# Side-chain replacements in a minibinder against PrdX deacylase domain-containing protein 1

The site on PrdX deacylase domain-containing protein 1, from Clupeocephala, poses a problem of mixed chemistry. Hydrophobic side chains lie among charged residues and exposed backbone, so a binder must cover the nonpolar surface without stranding polar groups. All structures here are computed, and whether a change helps or hurts binding is a prediction that no experiment has checked.

Target sequence, possibly a single domain: MLRWRVPICLNSVSFLFKLTMATPDLRTELVKYLESLNIQTVCVDHPPVFTVEEMMPHLQDLSGAVTKNLFLKDKKKKGLWLVSVRHDRPVNLNDLAKKLGLGSGNLRFAEEAAMLEKLKVGQGCATALALFCDKEQSVKVVLDSDLVNGGHERVYFHPMTNAGSMGLKPEDLLKFLKETGHEPVLQSFD

Starting 65-residue binder: MMTREEKKAELIRLLKENGFAGDLEEAERDAEDILRYAERNGVKLTSPEKVKAFFDYPFGYTIVR

The two are predicted to dock like this:
């Protein structure tokens, strides 16, 4: 057998933050999905983090790009966008809207209810990895081209929880997005 | 120390700096939602620098409405 096992970074935070009824363990489902694609990952558990300064000590011995993820809406057309960018790059919403052909001023932060509906994660937990939950391909994806062309060994995202970080190879990120039906727009944020 | 109103004003400034084109009412709603998120999670926003660090590094901006 040549299948590689990904370390499972479990925690019980889900019981405290769920709103109504028992839900599937989405981190476990993500791991199963990645294994079905033969995608290897590096996973680190940590307390919930809210700044780069809090995050980086947990990743200090790992190489790769750390991402930030914005869940946005097009005010005019009701389109939903997930934007994944290297964490140290500013994102100007007006400039991004122009580059995407959406008309300047039309991008807004989307509501948490939409993120819960389409991606099954709440505020603080937006991640490109949640796109395996978007079965209808309702969410469009922008990917900072540096994440895949910048020579990074891995790209790091929250794995359905902000109490962990999961890294995968850039080529495996592209494979994952393709398999979920989400062809990304590759955008320079230079 | 920052008052709650000072934190909200800084968040509105950061929204505009990052190309948010909404009017003041929309910006105030988004800033309020971001501030509530910080409060629910016990994040201490004691200076403009800490507000910016929180604003710049969420794993997902969303607005709770």
């Amino acid at each position: 057998m040549l299948r590689w096992r990904v370390p499972i970074c479990l925690n019980s935070v889900s019981f405290l933050f769920k709103l109504t009824m028992a839900t599937p363990d989405l981190r476990t489902e993500l791991v199963k999905y990645l294994e079905s694609l033969n995608i290897q990952t590096v996973c680190v558990d940590h307390p919930p983090v809210f700044t780069v300064e809090e995050m980086m000590p947990h990743l200090q011995d790992l190489s790769g790009a750390v991402t930030k993820n914005l869940f946005l809406k097009d005010k005019k057309k009701k389109g939903l966008w997930l934007v994944s960018v290297r964490h140290d790059r500013p994102v100007n919403l007006n400039d991004l809207a122009k580059k995407l052909g959406l008309g300047s001023g039309n991008l807004r932060f989307a509501e948490e209810a939409a993120m819960l509906e389409k991606l099954k994660v709440g505020q603080g937990c937006a991640t490109a990895l949640a796109l395996f939950c978007d079965k209808e391909q309702s969410v469009k994806v922008v990917l900072d081209s540096d994440l895949v062309n910048g020579g990074h060994e891995r790209v790091y995202f929250h794995p359905m929880t902000n109490a962990g970080s999961m890294g995968l190879k850039p080529e495996d990120l592209l494979k994952f997005l393709k398999e979920t039906g989400h062809e990304p727009v590759l955008q320079s944020f230079d | 120390m920052m008052t709650r109103e000072e934190k909200k004003a800084e968040l509105i400034r950061l929204l505009k700096e990052n190309g948010f084109a909404g009017d003041l009412e929309e910006a105030e709603r988004d800033a309020e939602d971001i501030l509530r998120y910080a409060e629910r999670n016990g994040v201490k926003l004691t200076s403009p620098e800490k507000v910016k660090a929180f604003f710049d590094y969420p794993f997902g901006y969303t607005i709770v409405r």

Every replacement is in the binder. Each variant is built on and compared with the reference, the best design so far.

## p.Glu26Asp/p.Tyr57Val

Glu26, in the binder's second helix, forms salt bridges with target Lys75 and Arg108. Loop residue Tyr57 lies against target Phe50, Thr51, Val52 and Met55. The variant ranks lower. Asp26 keeps the bridges, but Val57 falls short of Met55, suggesting that this patch needs a larger side chain.

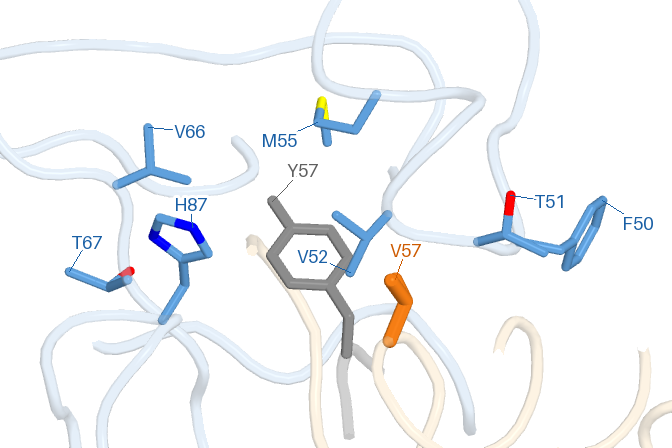
p.Tyr57Val near target Phe50, Thr51, Val52 and Met55, with the old side chain gray, the new one orange and target residues blue. Only one of the repeated predictions is pictured each time, with dashes for its possible hydrogen bonds; some don't hold up in repeat predictions, and the text doesn't count them.

## p.Asp56Gly/p.Tyr57Trp/p.Phe59Gln

Asp56, in the third helix, only grazes target Lys68. Tyr57 covers the Phe50 patch, and loop residue Phe59 sits loosely near target Asn69 and His158. The calculation favors this variant, which becomes the reference.

Gly56 makes a backbone hydrogen bond to target Lys68. Trp57 extends the packing to Lys68 and His87 and bonds to the Thr67 backbone. Gln59 hydrogen-bonds to target Asn69 and His158 and, through its backbone, to Gly124 and Cys125. A broader ring and a polar group in polar surroundings plausibly both help, though their shares cannot be separated.

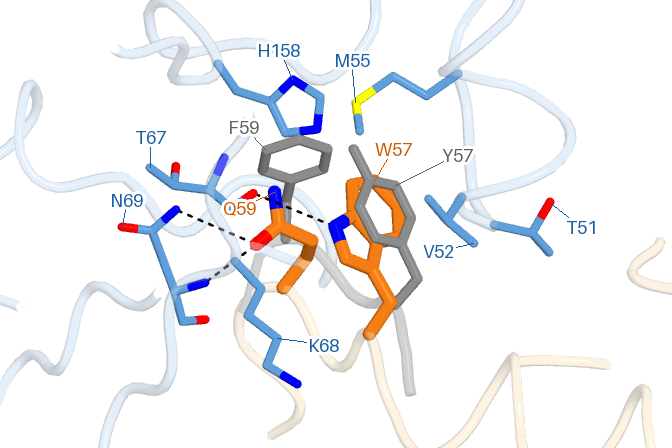
p.Tyr57Trp/p.Phe59Gln with target Val52, Met55, Thr67, Lys68, Asn69 and His158.

## p.Phe20Ile/p.Gly22Ile

In the loop after the first helix, Phe20 rests on target Leu70, Leu93 and Phe109, while Gly22 skims target Arg108. A large reduction in affinity is expected. Ile20 loses Leu70, and Ile22 presses against Gly105 and Arg108. Branched side chains may fit this loop poorly despite the added packing.

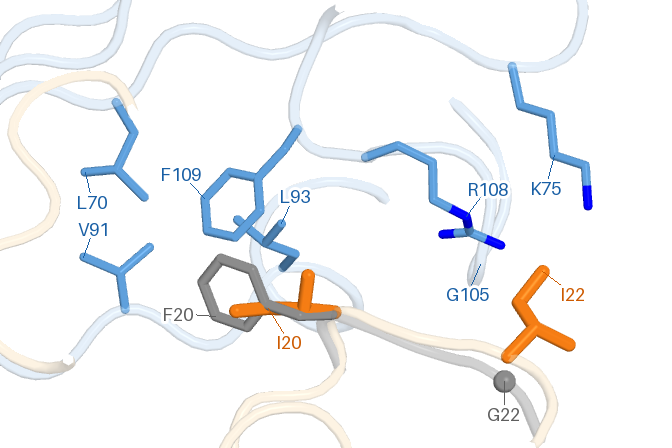
p.Phe20Ile/p.Gly22Ile with target Leu70, Leu93, Gly105, Arg108 and Phe109.

## p.Gln59Leu/p.Tyr61Asn

Gln59 bonds to target Asn69 and His158, and its loop neighbor Tyr61 leans on target Phe109. This pair is disfavored by the calculation. The binder shifts: Leu59 touches only target Met55, Asn61 takes up backbone bonds to Asn69 and Gly124, and binder Phe20 leaves its hydrophobic partners. Losing the polar anchor, the ring or both probably unsettles the pose.

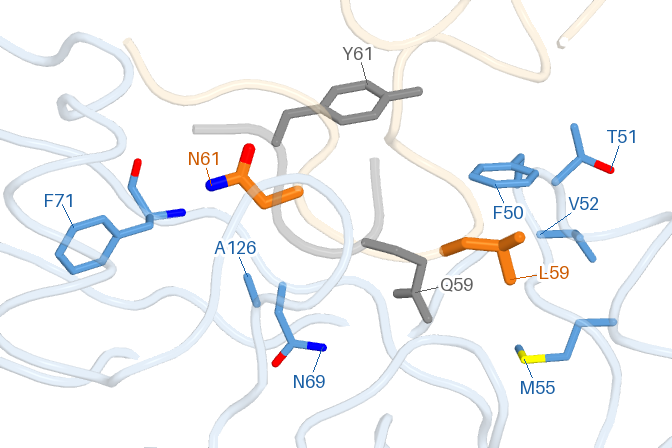
p.Gln59Leu/p.Tyr61Asn near target Met55, Asn69 and Phe71, with the old binder laid onto the new pose.

## p.Gly60Ser/p.Tyr61Arg

Loop residue Gly60 pairs with the backbone of target Asn69, and Tyr61 contacts target Phe109. The result ranks below the reference. Ser60 bonds to target Gly124 instead, while Arg61 still reaches Phe109. A side chain at 60 may disturb the backbone pairing, and arginine brings charge to a nonpolar contact.

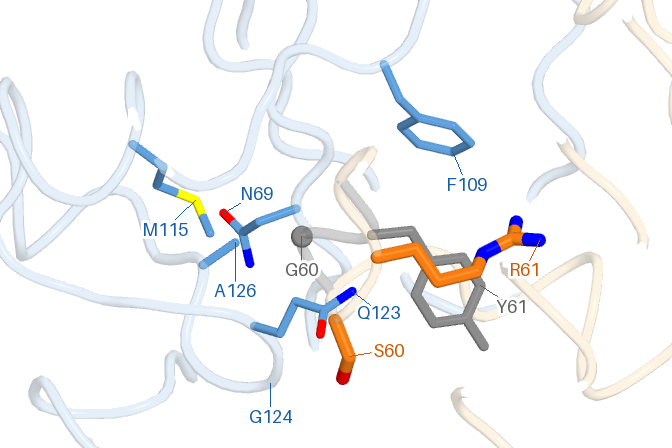
p.Gly60Ser/p.Tyr61Arg with target Asn69, Phe109 and Gly124.

## p.Gly19Met/p.Ala21Glu

These loop residues flank binder Phe20. Gly19 lightly touches target Asn92 to Asn94, Leu107 and Arg108, and Ala21 brushes Arg108. The calculation strongly disfavors the variant. Met19 takes over target Leu93 and Phe109, Phe20 loses its packing, and Glu21 merely grazes target Asn94. Methionine apparently displaces a better-fitting ring.

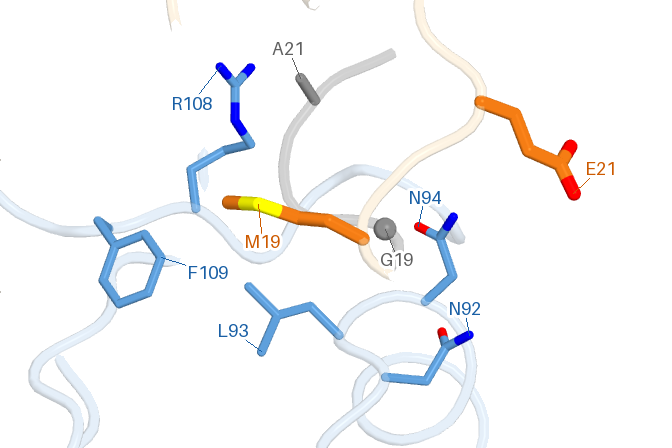
p.Gly19Met/p.Ala21Glu with target Leu93, Asn94, Arg108 and Phe109.

## p.Phe20Tyr/p.Tyr61Phe

Phe20 contacts target Leu70, Leu93 and Phe109, and Tyr61 shares Phe109. With a hydroxyl added to one ring and removed from the other, the design ranks far lower. Phe61 keeps its contact, but Tyr20 abandons the hydrophobic cluster for target Arg108. The cost of burying a hydroxyl there is a likely cause.

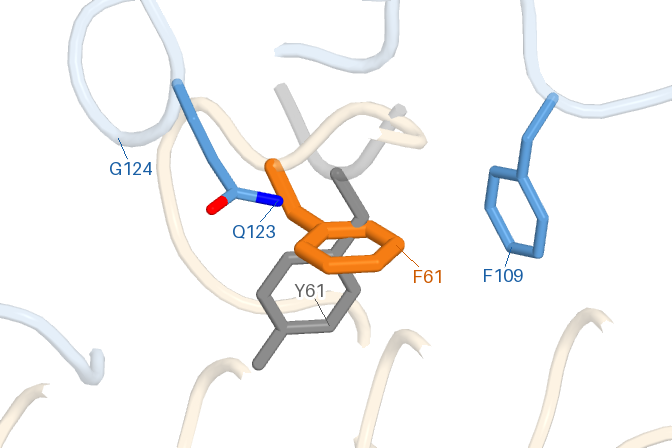
p.Tyr61Phe with target Phe109, Gln123 and Gly124.

## p.Phe20Lys/p.Arg65Leu

Phe20 occupies the hydrophobic cluster, whereas the binder's terminal Arg65 has no lasting target contact. These replacements are expected to reduce affinity sharply. No reliable binding arrangement emerges, so new contacts cannot be assigned. A charge among nonpolar residues is a plausible cause.

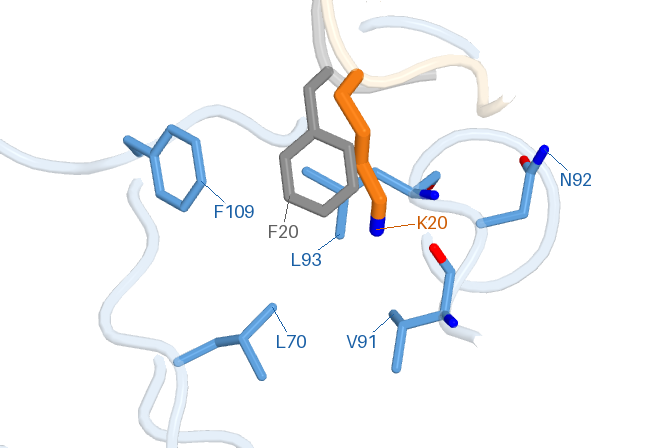
p.Phe20Lys near target Leu70, Leu93 and Phe109, with the variant laid onto the earlier pose.

## p.Val43Glu/p.Arg65Trp

Val43, in the loop after the second helix, touches target Phe50 and Thr51, while Arg65 has no stable partner. The variant ranks far lower, and its position on the target is uncertain. Glutamate may suit the Phe50 surface poorly. Both variants lacking Arg65 lose a dependable pose, however, so that residue could matter in ways its contacts do not explain.

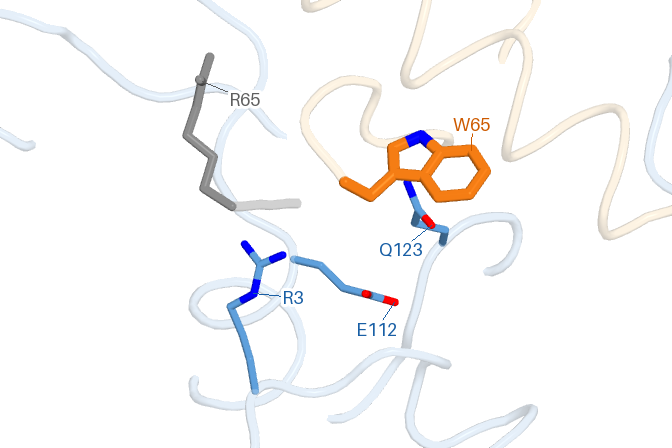
p.Arg65Trp near target Arg3, Glu112 and Gln123, with the variant laid onto the earlier pose.

## p.Pro58Leu/p.Gln59Asp

Loop residue Pro58 lies against target Lys68 and Leu70, and Gln59 bonds to target Asn69, His158, Gly124 and Cys125. The pair is expected to enhance affinity and is carried forward as the reference. Leu58 reaches target Phe109. Asp59 contacts Lys68 and retains bonds to His158 and the Asn69 backbone. New hydrophobic packing beside a shorter polar anchor may outweigh the lost bonds.

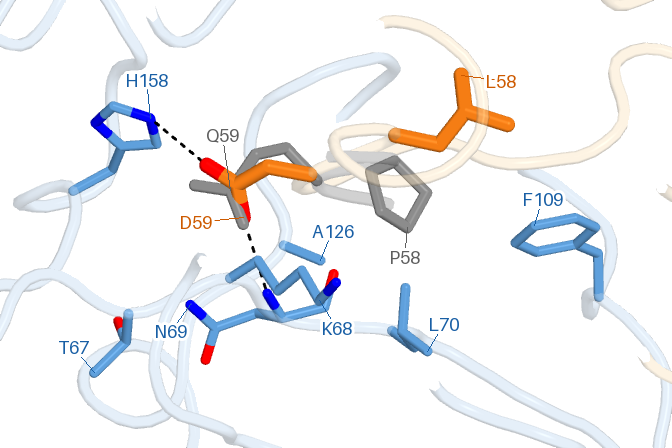
p.Pro58Leu/p.Gln59Asp with target Lys68, Asn69, Leu70, Phe109 and His158.

## p.Gly56Asp/p.Ile63Val

Gly56 bonds through its backbone to target Lys68. Ile63, in the binder's tail, rests on target Phe109 and Glu111 and pairs with the backbone of Ala110 and Glu112. The ranking is essentially unchanged, and the reference stays. Both new residues keep these contacts, probably because the hydrogen bonds need no particular side chain.

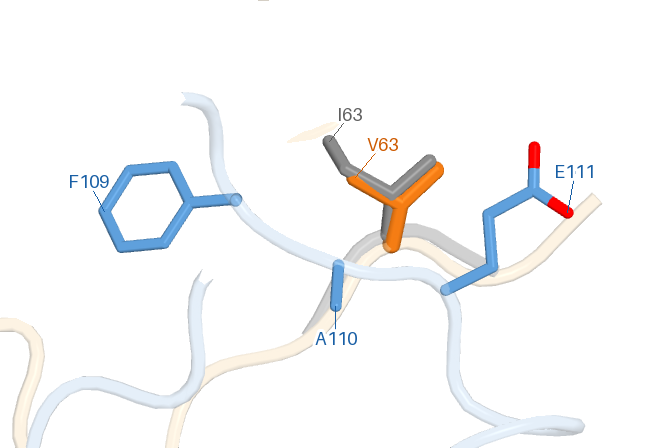
p.Ile63Val with target Phe109, Ala110 and Glu111.

## p.Glu26Thr/p.Asp59Ala

Glu26 forms a salt bridge with target Arg108, and Asp59 bonds to target Asn69 and His158. The calculation heavily disfavors this combination and cannot place the binder with confidence. Threonine cannot form a salt bridge and alanine has no polar side chain, so separate anchors are probably lost together.

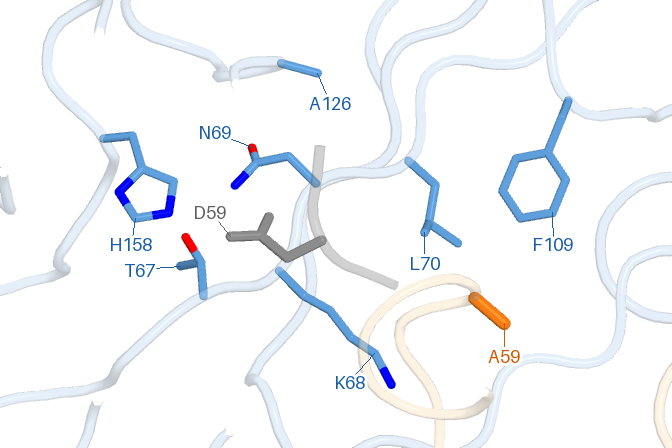
p.Asp59Ala near target Lys68, Asn69 and His158, with the variant laid onto the earlier pose.

## p.Val43Ile/p.Ile63Leu

Val43 touches target Thr51, and Ile63 lies on target Phe109 and Glu111. This variant ranks about level with the reference, which is retained. Ile43 adds target Phe50, and Leu63 preserves the packing and backbone bonds. Both positions seem to tolerate similar aliphatic shapes.

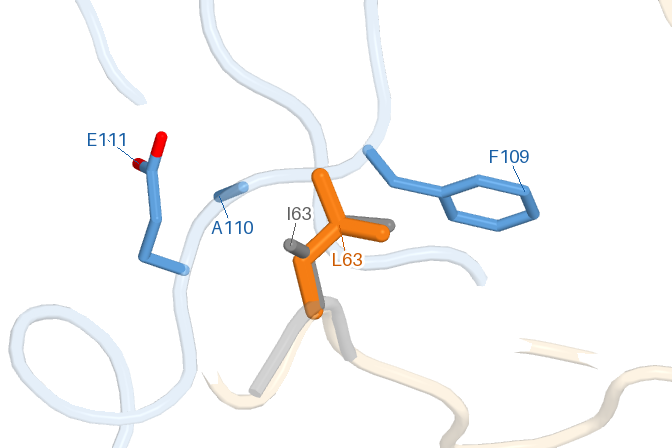
p.Ile63Leu with target Phe109, Ala110 and Glu111.

## p.Phe20Gln/p.Trp57Val

Phe20 now contacts target Leu93 and Phe109, with a backbone bond to Arg108. Trp57 spans target Thr51, Val52, Met55 and His87. Affinity is expected to fall steeply. Gln20 keeps the same partners but offers them a polar amide, and Val57 loses Met55 and His87. Both changes likely reduce hydrophobic burial.

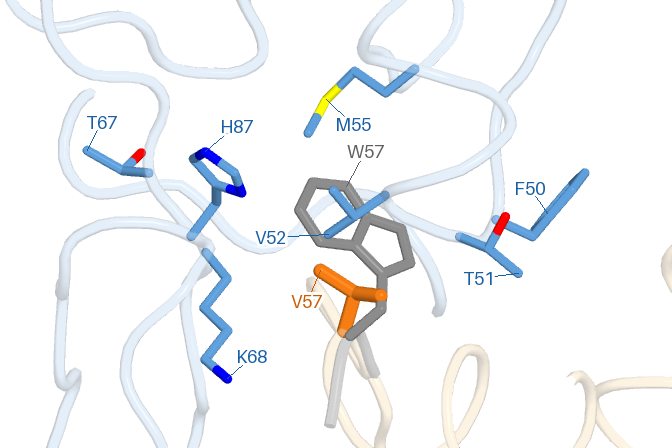
p.Trp57Val with target Thr51, Val52, Met55 and His87.

## p.Leu58Val/p.Gly60Asn

Leu58 sits against target Phe109, and Gly60 bonds to the backbone of target Asn69, Gly124 and Cys125. The design ranks lower. Val58 scarcely reaches Phe109, Asn60 keeps only Asn69, and binder Asp59 loses target His158. Position 58 may now be too small and position 60 too crowded.

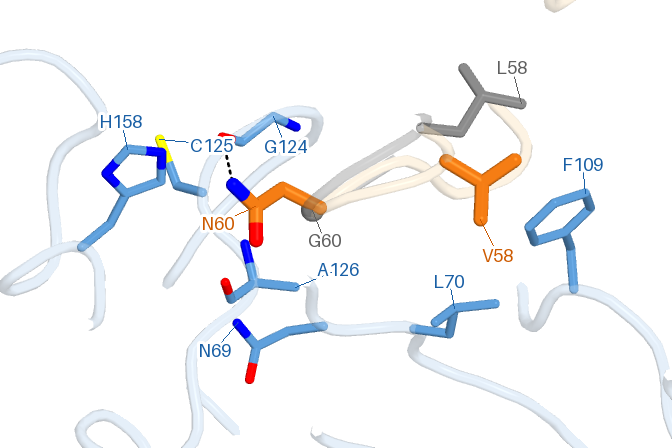
p.Leu58Val/p.Gly60Asn with target Asn69, Phe109, Gly124, Cys125 and His158.

## p.Glu17Phe/p.Val43Ser/p.Val64Ile

Glu17, in the first helix, makes a backbone bond to target Asn92. Val43 touches target Thr51, and Val64, in the tail, touches target Glu112. Together the replacements are expected to reduce affinity. Phe17 keeps the bond without adding packing, Ser43 loosens from Thr51, and Ile64 only brushes target Gln123. Small packing losses may add up.

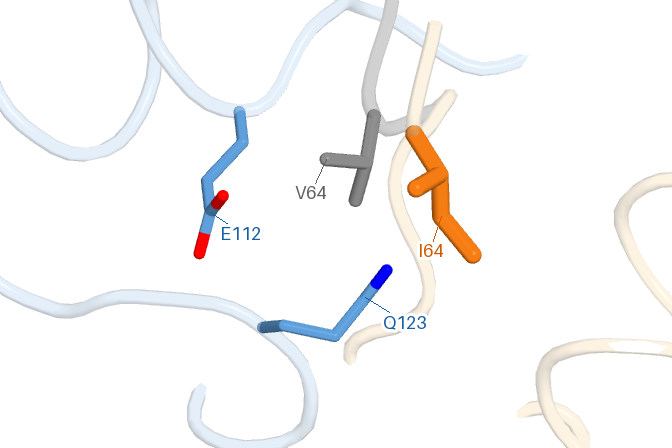
p.Val64Ile with target Glu112 and Gln123.

## p.Gly22Phe/p.Gly60Gln

Gly22 is marginally in touch with target Arg108, and Gly60 bonds to the backbone of target Asn69, Gly124 and Cys125. The variant is strongly disfavored by the calculation. Phe22 gains nothing. Gln60 packs against target Gly124 to Ala126 and bonds to His158, which binder Asp59 loses. The added contacts may reflect crowding, and either glycine could be needed for loop shape.

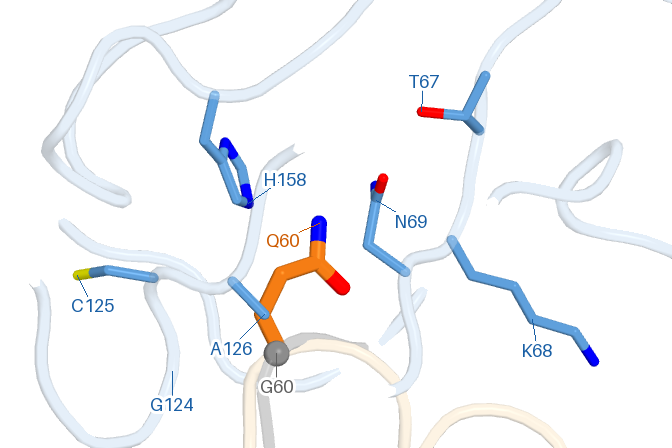
p.Gly60Gln with target Asn69, Gly124, Cys125, Ala126 and His158.

## p.Asp59Ser/p.Tyr61Phe

Asp59 contacts target Lys68 and bonds to His158 and the Asn69 backbone. Tyr61 lies on target Phe109 and Gln123. The variant ranks higher and becomes the reference.

Ser59 keeps Lys68 and the Asn69 bond but releases His158, and Phe61 keeps Phe109 alone. Binder Trp57 regains its bond to target Thr67, while binder Phe54 and Thr62 pick up target Thr51 and Ala110, respectively. Smaller side chains may let the loop settle. The result also points to Tyr20 as the main liability in p.Phe20Tyr/p.Tyr61Phe, although the backgrounds differ.

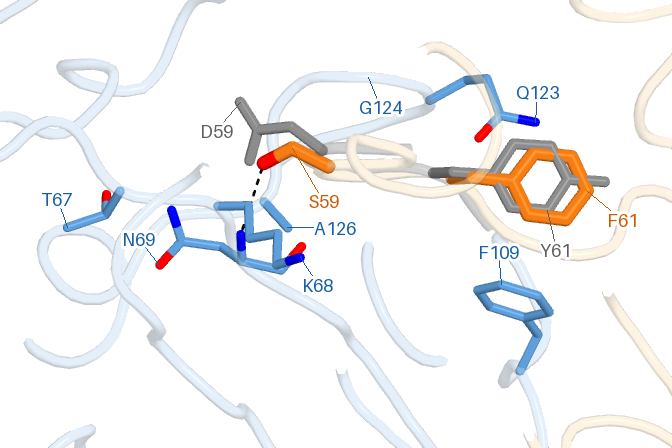
p.Asp59Ser/p.Tyr61Phe with target Thr67, Lys68, Asn69, Phe109 and Gln123.

## The resulting design

The best design overall carries p.Asp56Gly/p.Tyr57Trp/p.Pro58Leu/p.Phe59Ser/p.Tyr61Phe. It ranks far above the start, and its interface is predicted with confidence.

Final sequence: MMTREEKKAELIRLLKENGFAGDLEEAERDAEDILRYAERNGVKLTSPEKVKAFFGWLSGFTIVR

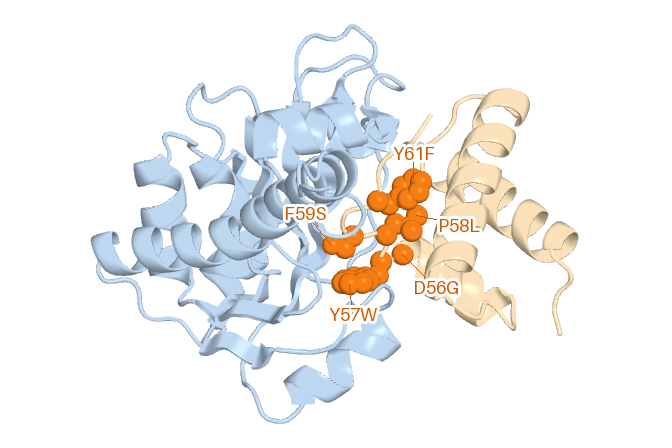
The final complex, with the target pale blue, the binder pale orange and side chains that differ from the start as orange spheres.

## What the target wants

The predictions favor hydrophobic cover on two patches, though every inference rests on combined replacements. A large aromatic at binder position 57, preferably tryptophan, covers target Phe50 to Met55 and reaches His87. Binder Phe20, Leu58, Phe61 and an aliphatic residue at 63 gather around target Phe109, with Phe20 also covering Leu93.

Polar contacts complete the interface. Binder position 59 is favored as a hydrogen-bonding residue facing target Asn69, with serine in the best design. Gly60 pairs with the backbone of target Asn69 and Gly124, position 63 pairs with Ala110 and Glu112, and binder Glu26 meets target Arg108. Valine or isoleucine suits binder position 43.

The calculations argue against replacing binder Phe20, adding side chains at glycines 19, 22 and 60, shrinking 57 to valine or making 59 nonpolar. Less certainly, they also favor keeping the binder's terminal Arg65.